Student: The target is bacterial gluconokinase: MIVVLMGVTGSGKTTIGTLLAQRTGVVFADADDYHPAANKEKMAAGHPLNDDDRQPWLETLNGLLRGWSESGKGGVLACSALKASYRKTLGAGMPEGTVHFVLLDGSREMIAERLAARKHEYMNPKLLDSQFATLETPGEGEALRVVNDRAPDEVVAEVLAKIGKV

The starting nanobody, numbered sequentially along its chain, is: QVQLQESGGGLVQAGGSLRLSCAASGSSGIFARMGWYRQAPGKQREFVAISVGPSTIYAGSVKGRFTISRDNAKNTVYLQMNSLEPEDTAVYYCNVYLSGKDYWGQGTQVTVSA

This is the structural model for those sequences.
């Protein structure tokens, strides 16, 4: 089982992803851990990444997904994957249906509330708006949509049910 | 153009060790993924190990016996093979992934005698 949990920041990718991996006996990976040093330095300096910065990172993540496929171990990757071109790079070199893309869906208001409740950290509304504006909603057959509006166990159960039907 | 040079293959008795090396040239960047595959006579090429970002992934048949490592300054990937078994006999291929494309070495023979 290979799953990419996608969606905007605050959509619950880490929470749902770690539980999904635990219930299925596969590894969990956070895409942000795979940035090359140059990207980490740029982000630490407060500069946004562009698509040229992202491409080597996406290719590394593709290498990870292909490794999970080739080893038979599987895994769950938390990755925003907001553009269709990113999702295409992530899935490259594998048969269709090998990677399950799952959008953790939610209203802007619900996600903003979740972010505000977490760590007492100020959430910049323009950042969330920017991510929703960047999100190229996946088409039918590209990704499964699951609304993250319930207890994590219930959300995970829906993900598993939908993957079994694809 | 990316070029791969494998070395370190040879003949070894069961229970022995070998270290494979693969130097990659023709790129100014760090390769996204570096790895090893193998092909025994009459069989399909099979996955052995990869190094990808902070992660390493092994085939179940080699886990605990083989260790992949890389030196990014030299664009070189290594495969330390311990506790070798006759079933490990194969041509071992280096693989790197760069800019959407896989590159393959010409292979190095590993032969494990009983």

Tutor: All structures and binding outcomes here are computed predictions, not measurements.

Student: Binder Tyr58 in CDR2 grazes target Ser71 and Lys73. Does the Y58E candidate show enhanced predicted affinity over the starting design?

Tutor: Yes, enhanced, and it becomes the running best. Glu58 makes a backbone hydrogen bond with target Lys73, which binder Ile57 now also contacts. A negative charge probably suits that lysine's surroundings.

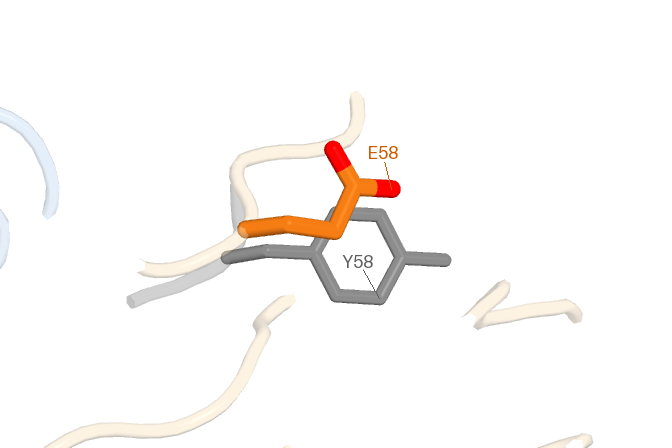
Y58E, with the old side chain gray and the new orange; target residues, otherwise blue, are too distant to appear. Here and below, any dashes link polar atoms that lie close in one sampled model; a bond that most other predictions lack is treated as absent in the text.

Student: Binder Arg33 in CDR1 touches target Gly63, hydrogen-bonds to its backbone and forms a salt bridge with Glu70, but lies near the like-charged Arg66. Which direction does predicted binding move with R33F?

Tutor: Sharply downward. Phe33 keeps only the contact with target Gly63. Relieving the repulsion apparently cannot repay losing both polar bonds.

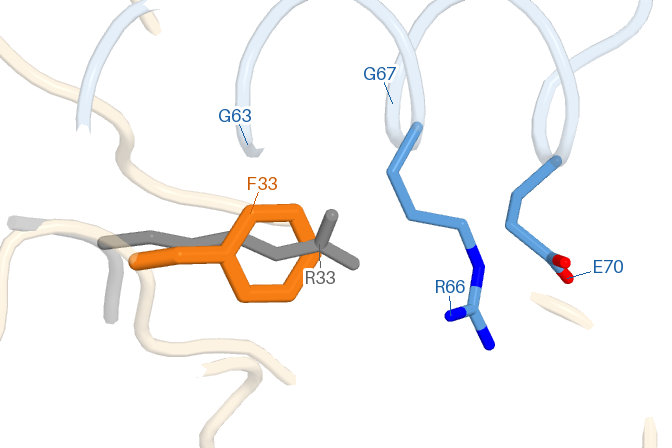
R33F beside target Gly63, Arg66, Gly67 and Glu70.

Student: Binder Ser55 in CDR2 rests against target Tyr34 and hydrogen-bonds to it. If I introduce S55K, does modelled binding go down?

Tutor: Yes, it drops. Lys55 still meets the tyrosine but lacks the hydrogen bond, which likely needs a short, well-placed partner.

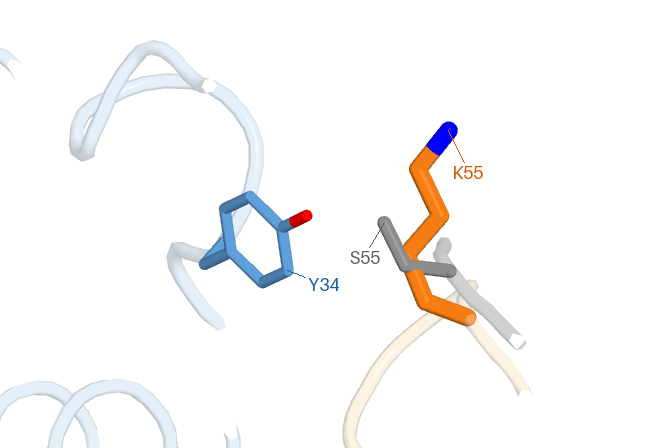
S55K beside target Tyr34.

Student: Binder Arg33 still bonds with target Gly63 and Glu70, near Arg66. Is R33Y predicted to bind better, worse or the same as the running best?

Tutor: Better, so it is kept. Tyr33 lies against target Gly63 and Arg66, and binder Tyr97 gains contact with that glycine. Phenylalanine also removes the repulsion, so tyrosine's hydroxyl seems to make the difference.

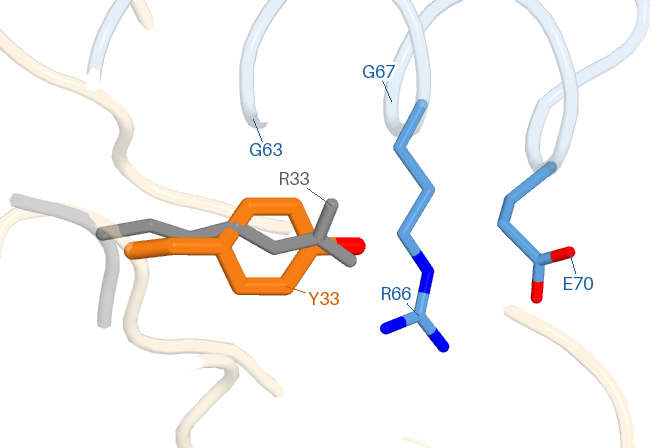
R33Y beside target Gly63, Arg66, Gly67 and Glu70.

Student: Binder Asp102 in CDR3 forms a salt bridge with target Arg66. Does D102M weaken or strengthen predicted binding?

Tutor: It weakens it greatly. Met102 only brushes the arginine, and binder Tyr97 loses target Gly63. Removing the charge pairing is the likely cost.

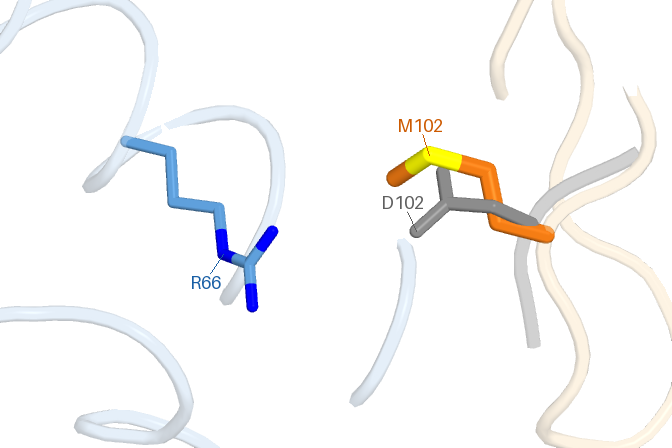
D102M beside target Arg66, with the old binder laid onto the new pose.

Student: Binder Ile57 in CDR2 sits against target Gly67 and Lys73. Is computed binding gained or reduced with I57V?

Tutor: Much reduced. Val57 merely skims target Gly67, Trp68, Ser71 and Lys73. One carbon smaller, it seems unable to fill the space over the glycine.

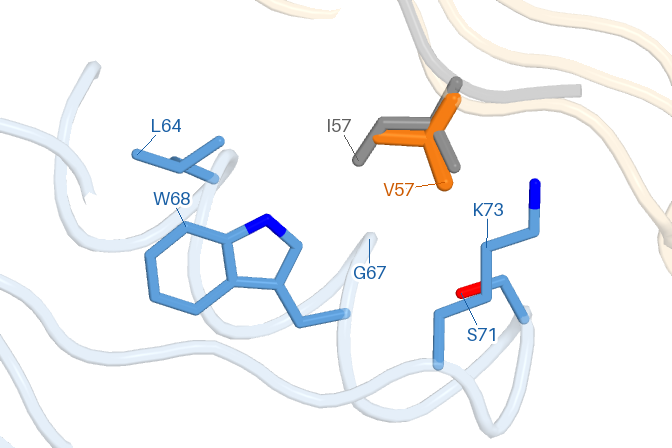
I57V beside target Leu64, Gly67, Trp68, Ser71 and Lys73.

Student: Binder Tyr33 contacts target Gly63 and Arg66. Does the Y33M candidate show enhanced predicted affinity over the running best?

Tutor: No, diminished. Met33 keeps target Gly63 but loses Arg66, suggesting again that hydrophobic bulk needs a polar tip here.

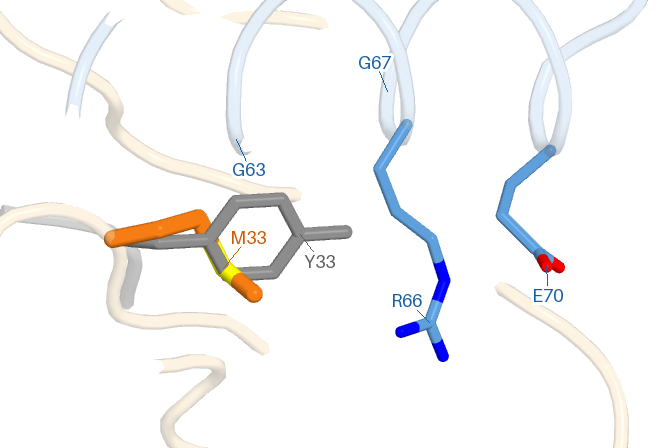
Y33M beside target Gly63, Arg66, Gly67 and Glu70.

Student: Binder Ile50 in CDR2 has only slight contact with target Gly67. Which direction does predicted binding move with I50Q?

Tutor: Steeply downward. No reliable bound arrangement emerges, so there are no new contacts to interpret. A polar amide may be unwelcome against this stretch of helix.

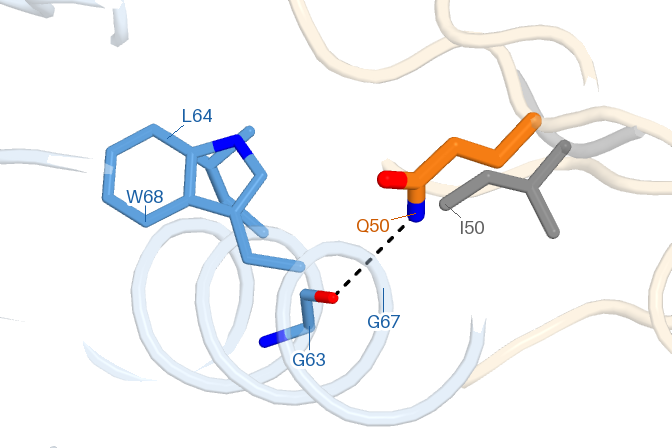
I50Q beside target Gly63, Leu64, Gly67 and Trp68.

Student: Binder Tyr97 in CDR3 hydrogen-bonds to target Asn62 and leans on Gly63 and Arg66. If I introduce Y97E, does expected binding go down?

Tutor: Yes, it drops a long way, and the binder's placement becomes uncertain. Glutamate presumably cannot replace the ring's broad surface, even with an arginine nearby.

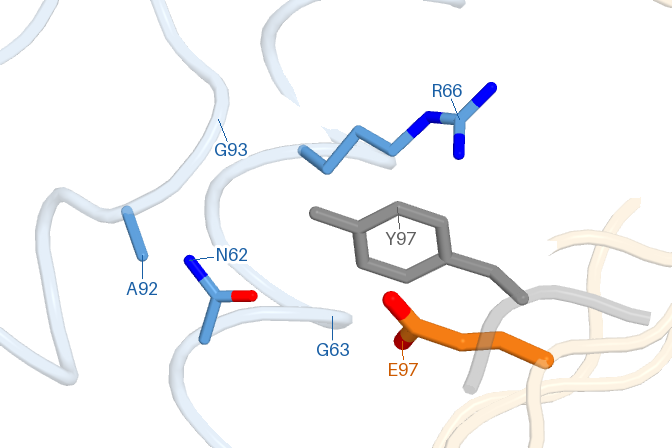
Y97E laid onto the earlier pose, beside target Asn62, Gly63, Arg66, Ala92 and Gly93.

Student: Binder Ser55 touches and hydrogen-bonds to target Tyr34. Is S55G better, worse or the same for predicted binding?

Tutor: Worse. Gly55 has no lasting contact with the target. As with lysine, the missing hydroxyl is the probable cause.

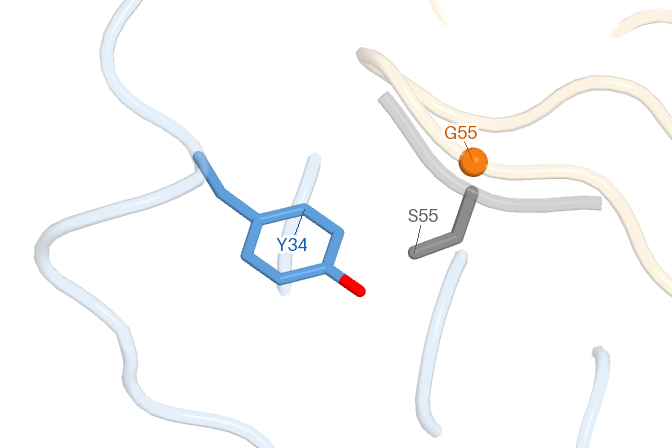
S55G beside target Tyr34.

Student: Binder Ile57 rests on target Gly67 and Lys73. Does I57S weaken or strengthen modelled binding?

Tutor: It weakens it severely, leaving no dependable pose. Together with valine, this suggests the position needs a sizeable hydrophobic side chain.

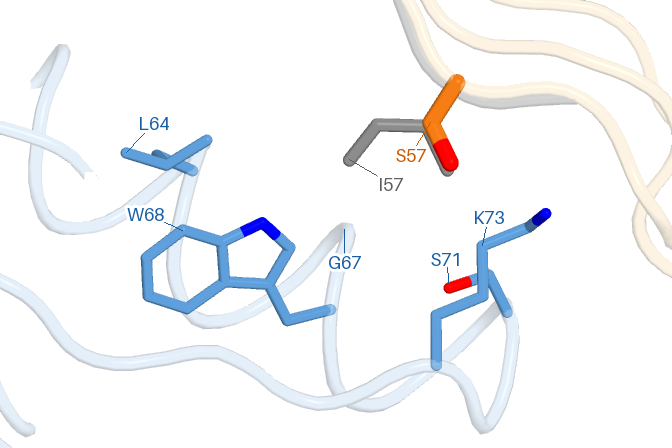
I57S laid onto the earlier pose, beside target Leu64, Gly67, Trp68, Ser71 and Lys73.

Student: Binder Glu58 has its backbone hydrogen bond with target Lys73. Is predicted binding gained or reduced with the reversal E58Y?

Tutor: Reduced. Tyr58 only grazes target Ser71 and Lys73, while binder Ile57 and Tyr97 lose target Lys73 and Gly63, respectively. Binder Ala32 gains contact with target Glu59 and a backbone hydrogen bond with Thr60, apparently too little to compensate.

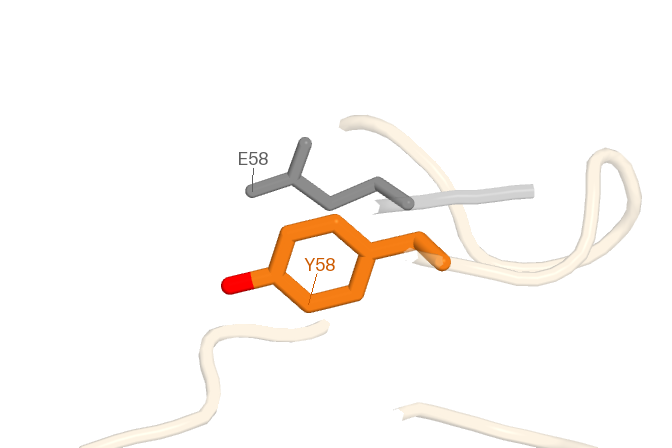
E58Y, with no target residue near enough to draw.

Student: Binder Gly53 in CDR2 lightly brushes target Tyr34 and Thr60. Does the G53Y candidate show enhanced computed affinity over the running best?

Tutor: No, diminished. Tyr53 meets target Tyr34 and makes a backbone hydrogen bond with it, and CDR1 gains contacts. But the binder shifts: its framework Tyr37 loses a hydrogen bond to target Glu70, and its Phe47 leaves target Glu70 and Ser71. Those losses probably outweigh the gains.

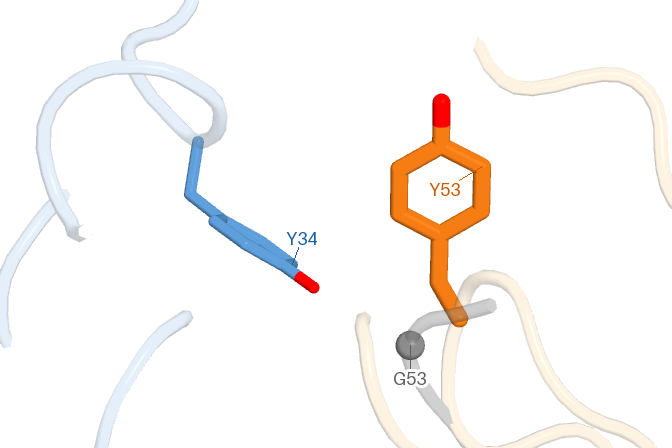
G53Y beside target Tyr34, with the old binder laid onto the new pose.

Student: Binder Ile50 just reaches target Gly67. Which direction does predicted binding move with I50Y?

Tutor: Far downward. Tyr50 presses on that glycine, but binder Ser55 loses its packing against target Tyr34, and binder Glu58 its bond with target Lys73. The larger ring may wedge the surfaces apart.

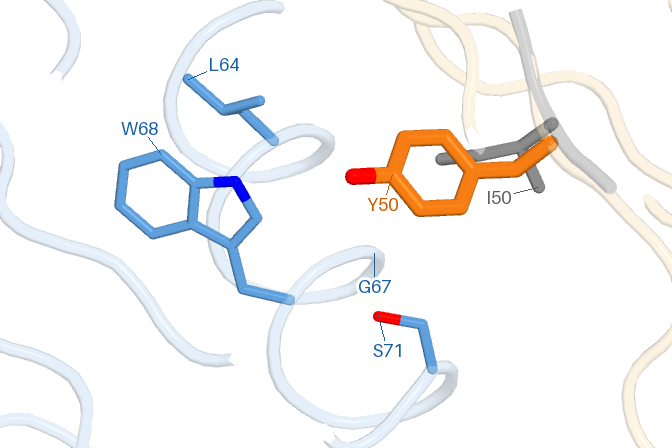
I50Y beside target Leu64, Gly67, Trp68 and Ser71.

Student: If I instead introduce I50S at that light contact with target Gly67, does modelled binding go down?

Tutor: Yes, it drops. Ser50 still skims the glycine, but binder Glu58 loses its bond with target Lys73. All three substitutions suggest that isoleucine's size and hydrophobicity support the surrounding interface.

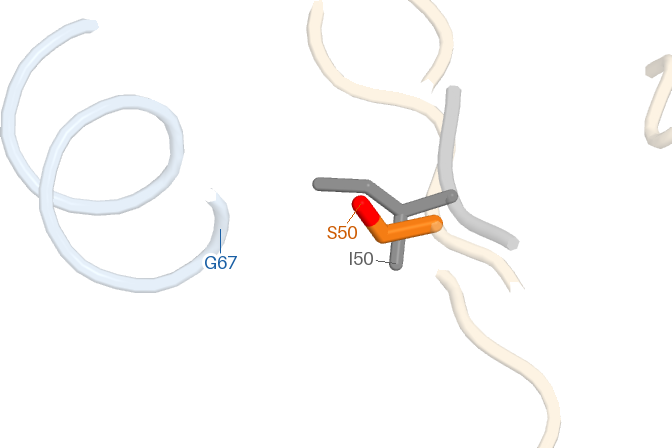
I50S beside target Gly67.

Student: Binder Leu98 in CDR3 has no consistent target contact. Is L98G predicted to bind better, worse or the same as the running best?

Tutor: Better, and it is carried forward. Gly98 itself only brushes target Glu59. Binder Ala32 gains contact with target Glu59 and a backbone hydrogen bond with Thr60, and binder Tyr33 now hydrogen-bonds to target Arg66. Meanwhile binder Ile57 loses target Lys73, and binder Tyr97 loses target Gly63 and Arg66. Glycine's flexibility may let the loops settle more favorably.

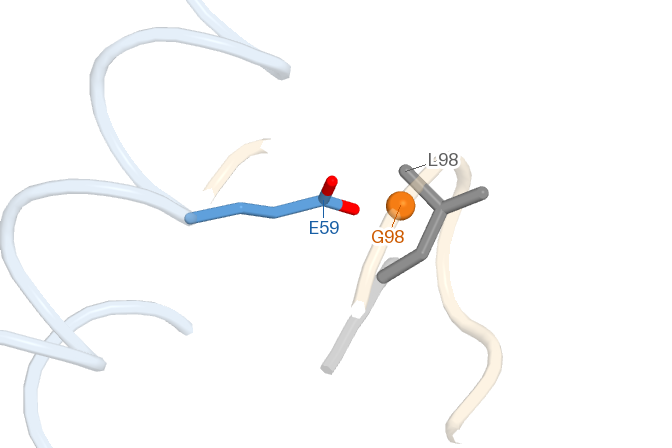
L98G beside target Glu59, with the old binder laid onto the new pose.

Student: Binder Ala32 in CDR1 now nestles against target Glu59 and Thr60, with a backbone hydrogen bond to the latter. Does A32D weaken or strengthen predicted binding?

Tutor: It weakens it greatly, with no trustworthy placement. Aspartate probably crowds this spot and repels target Glu59.

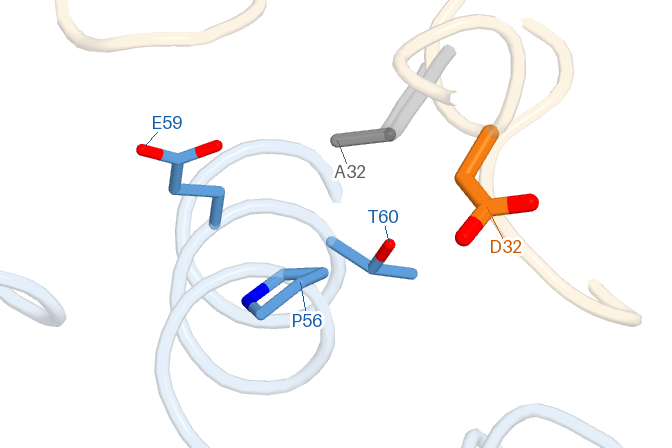
A32D laid onto the earlier pose, beside target Pro56, Glu59 and Thr60.

Student: Which candidate is best overall?

Tutor: The one combining Y58E, R33Y and L98G, predicted to bind far better than the start, with a confidently modelled interface: QVQLQESGGGLVQAGGSLRLSCAASGSSGIFAYMGWYRQAPGKQREFVAISVGPSTIEAGSVKGRFTISRDNAKNTVYLQMNSLEPEDTAVYYCNVYGSGKDYWGQGTQVTVSA

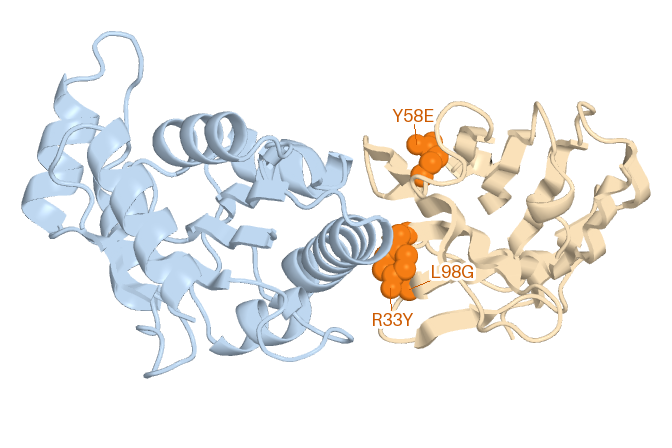
The final complex, with the target pale blue, the binder pale orange and the substituted side chains as orange spheres.

Student: What does this target want from a binder?

Tutor: The predictions favor close hydrophobic cover over the target helix around Gly63 and Gly67, supplied by binder Ile50, Val52 and Ile57. Polar bonds surround that patch: binder Tyr33 with target Arg66, binder Ser55 with target Tyr34, and binder Glu58 with target Lys73. The framework's Tyr37 and Phe47 hold target Glu70.

Near target Glu59, they favor a small, uncharged residue at binder position 32 and glycine at 98, alongside packing from binder Tyr97 and backbone bonds from Ser99 and Gly100. Aspartate is preferred to methionine at binder position 102, although its salt bridge is not among the final contacts.

They disfavor shrinking binder Ile57, adding rings at 50 or 53, making 50 polar, removing the hydroxyl at 33 or 55, and placing acids at 32 or 97.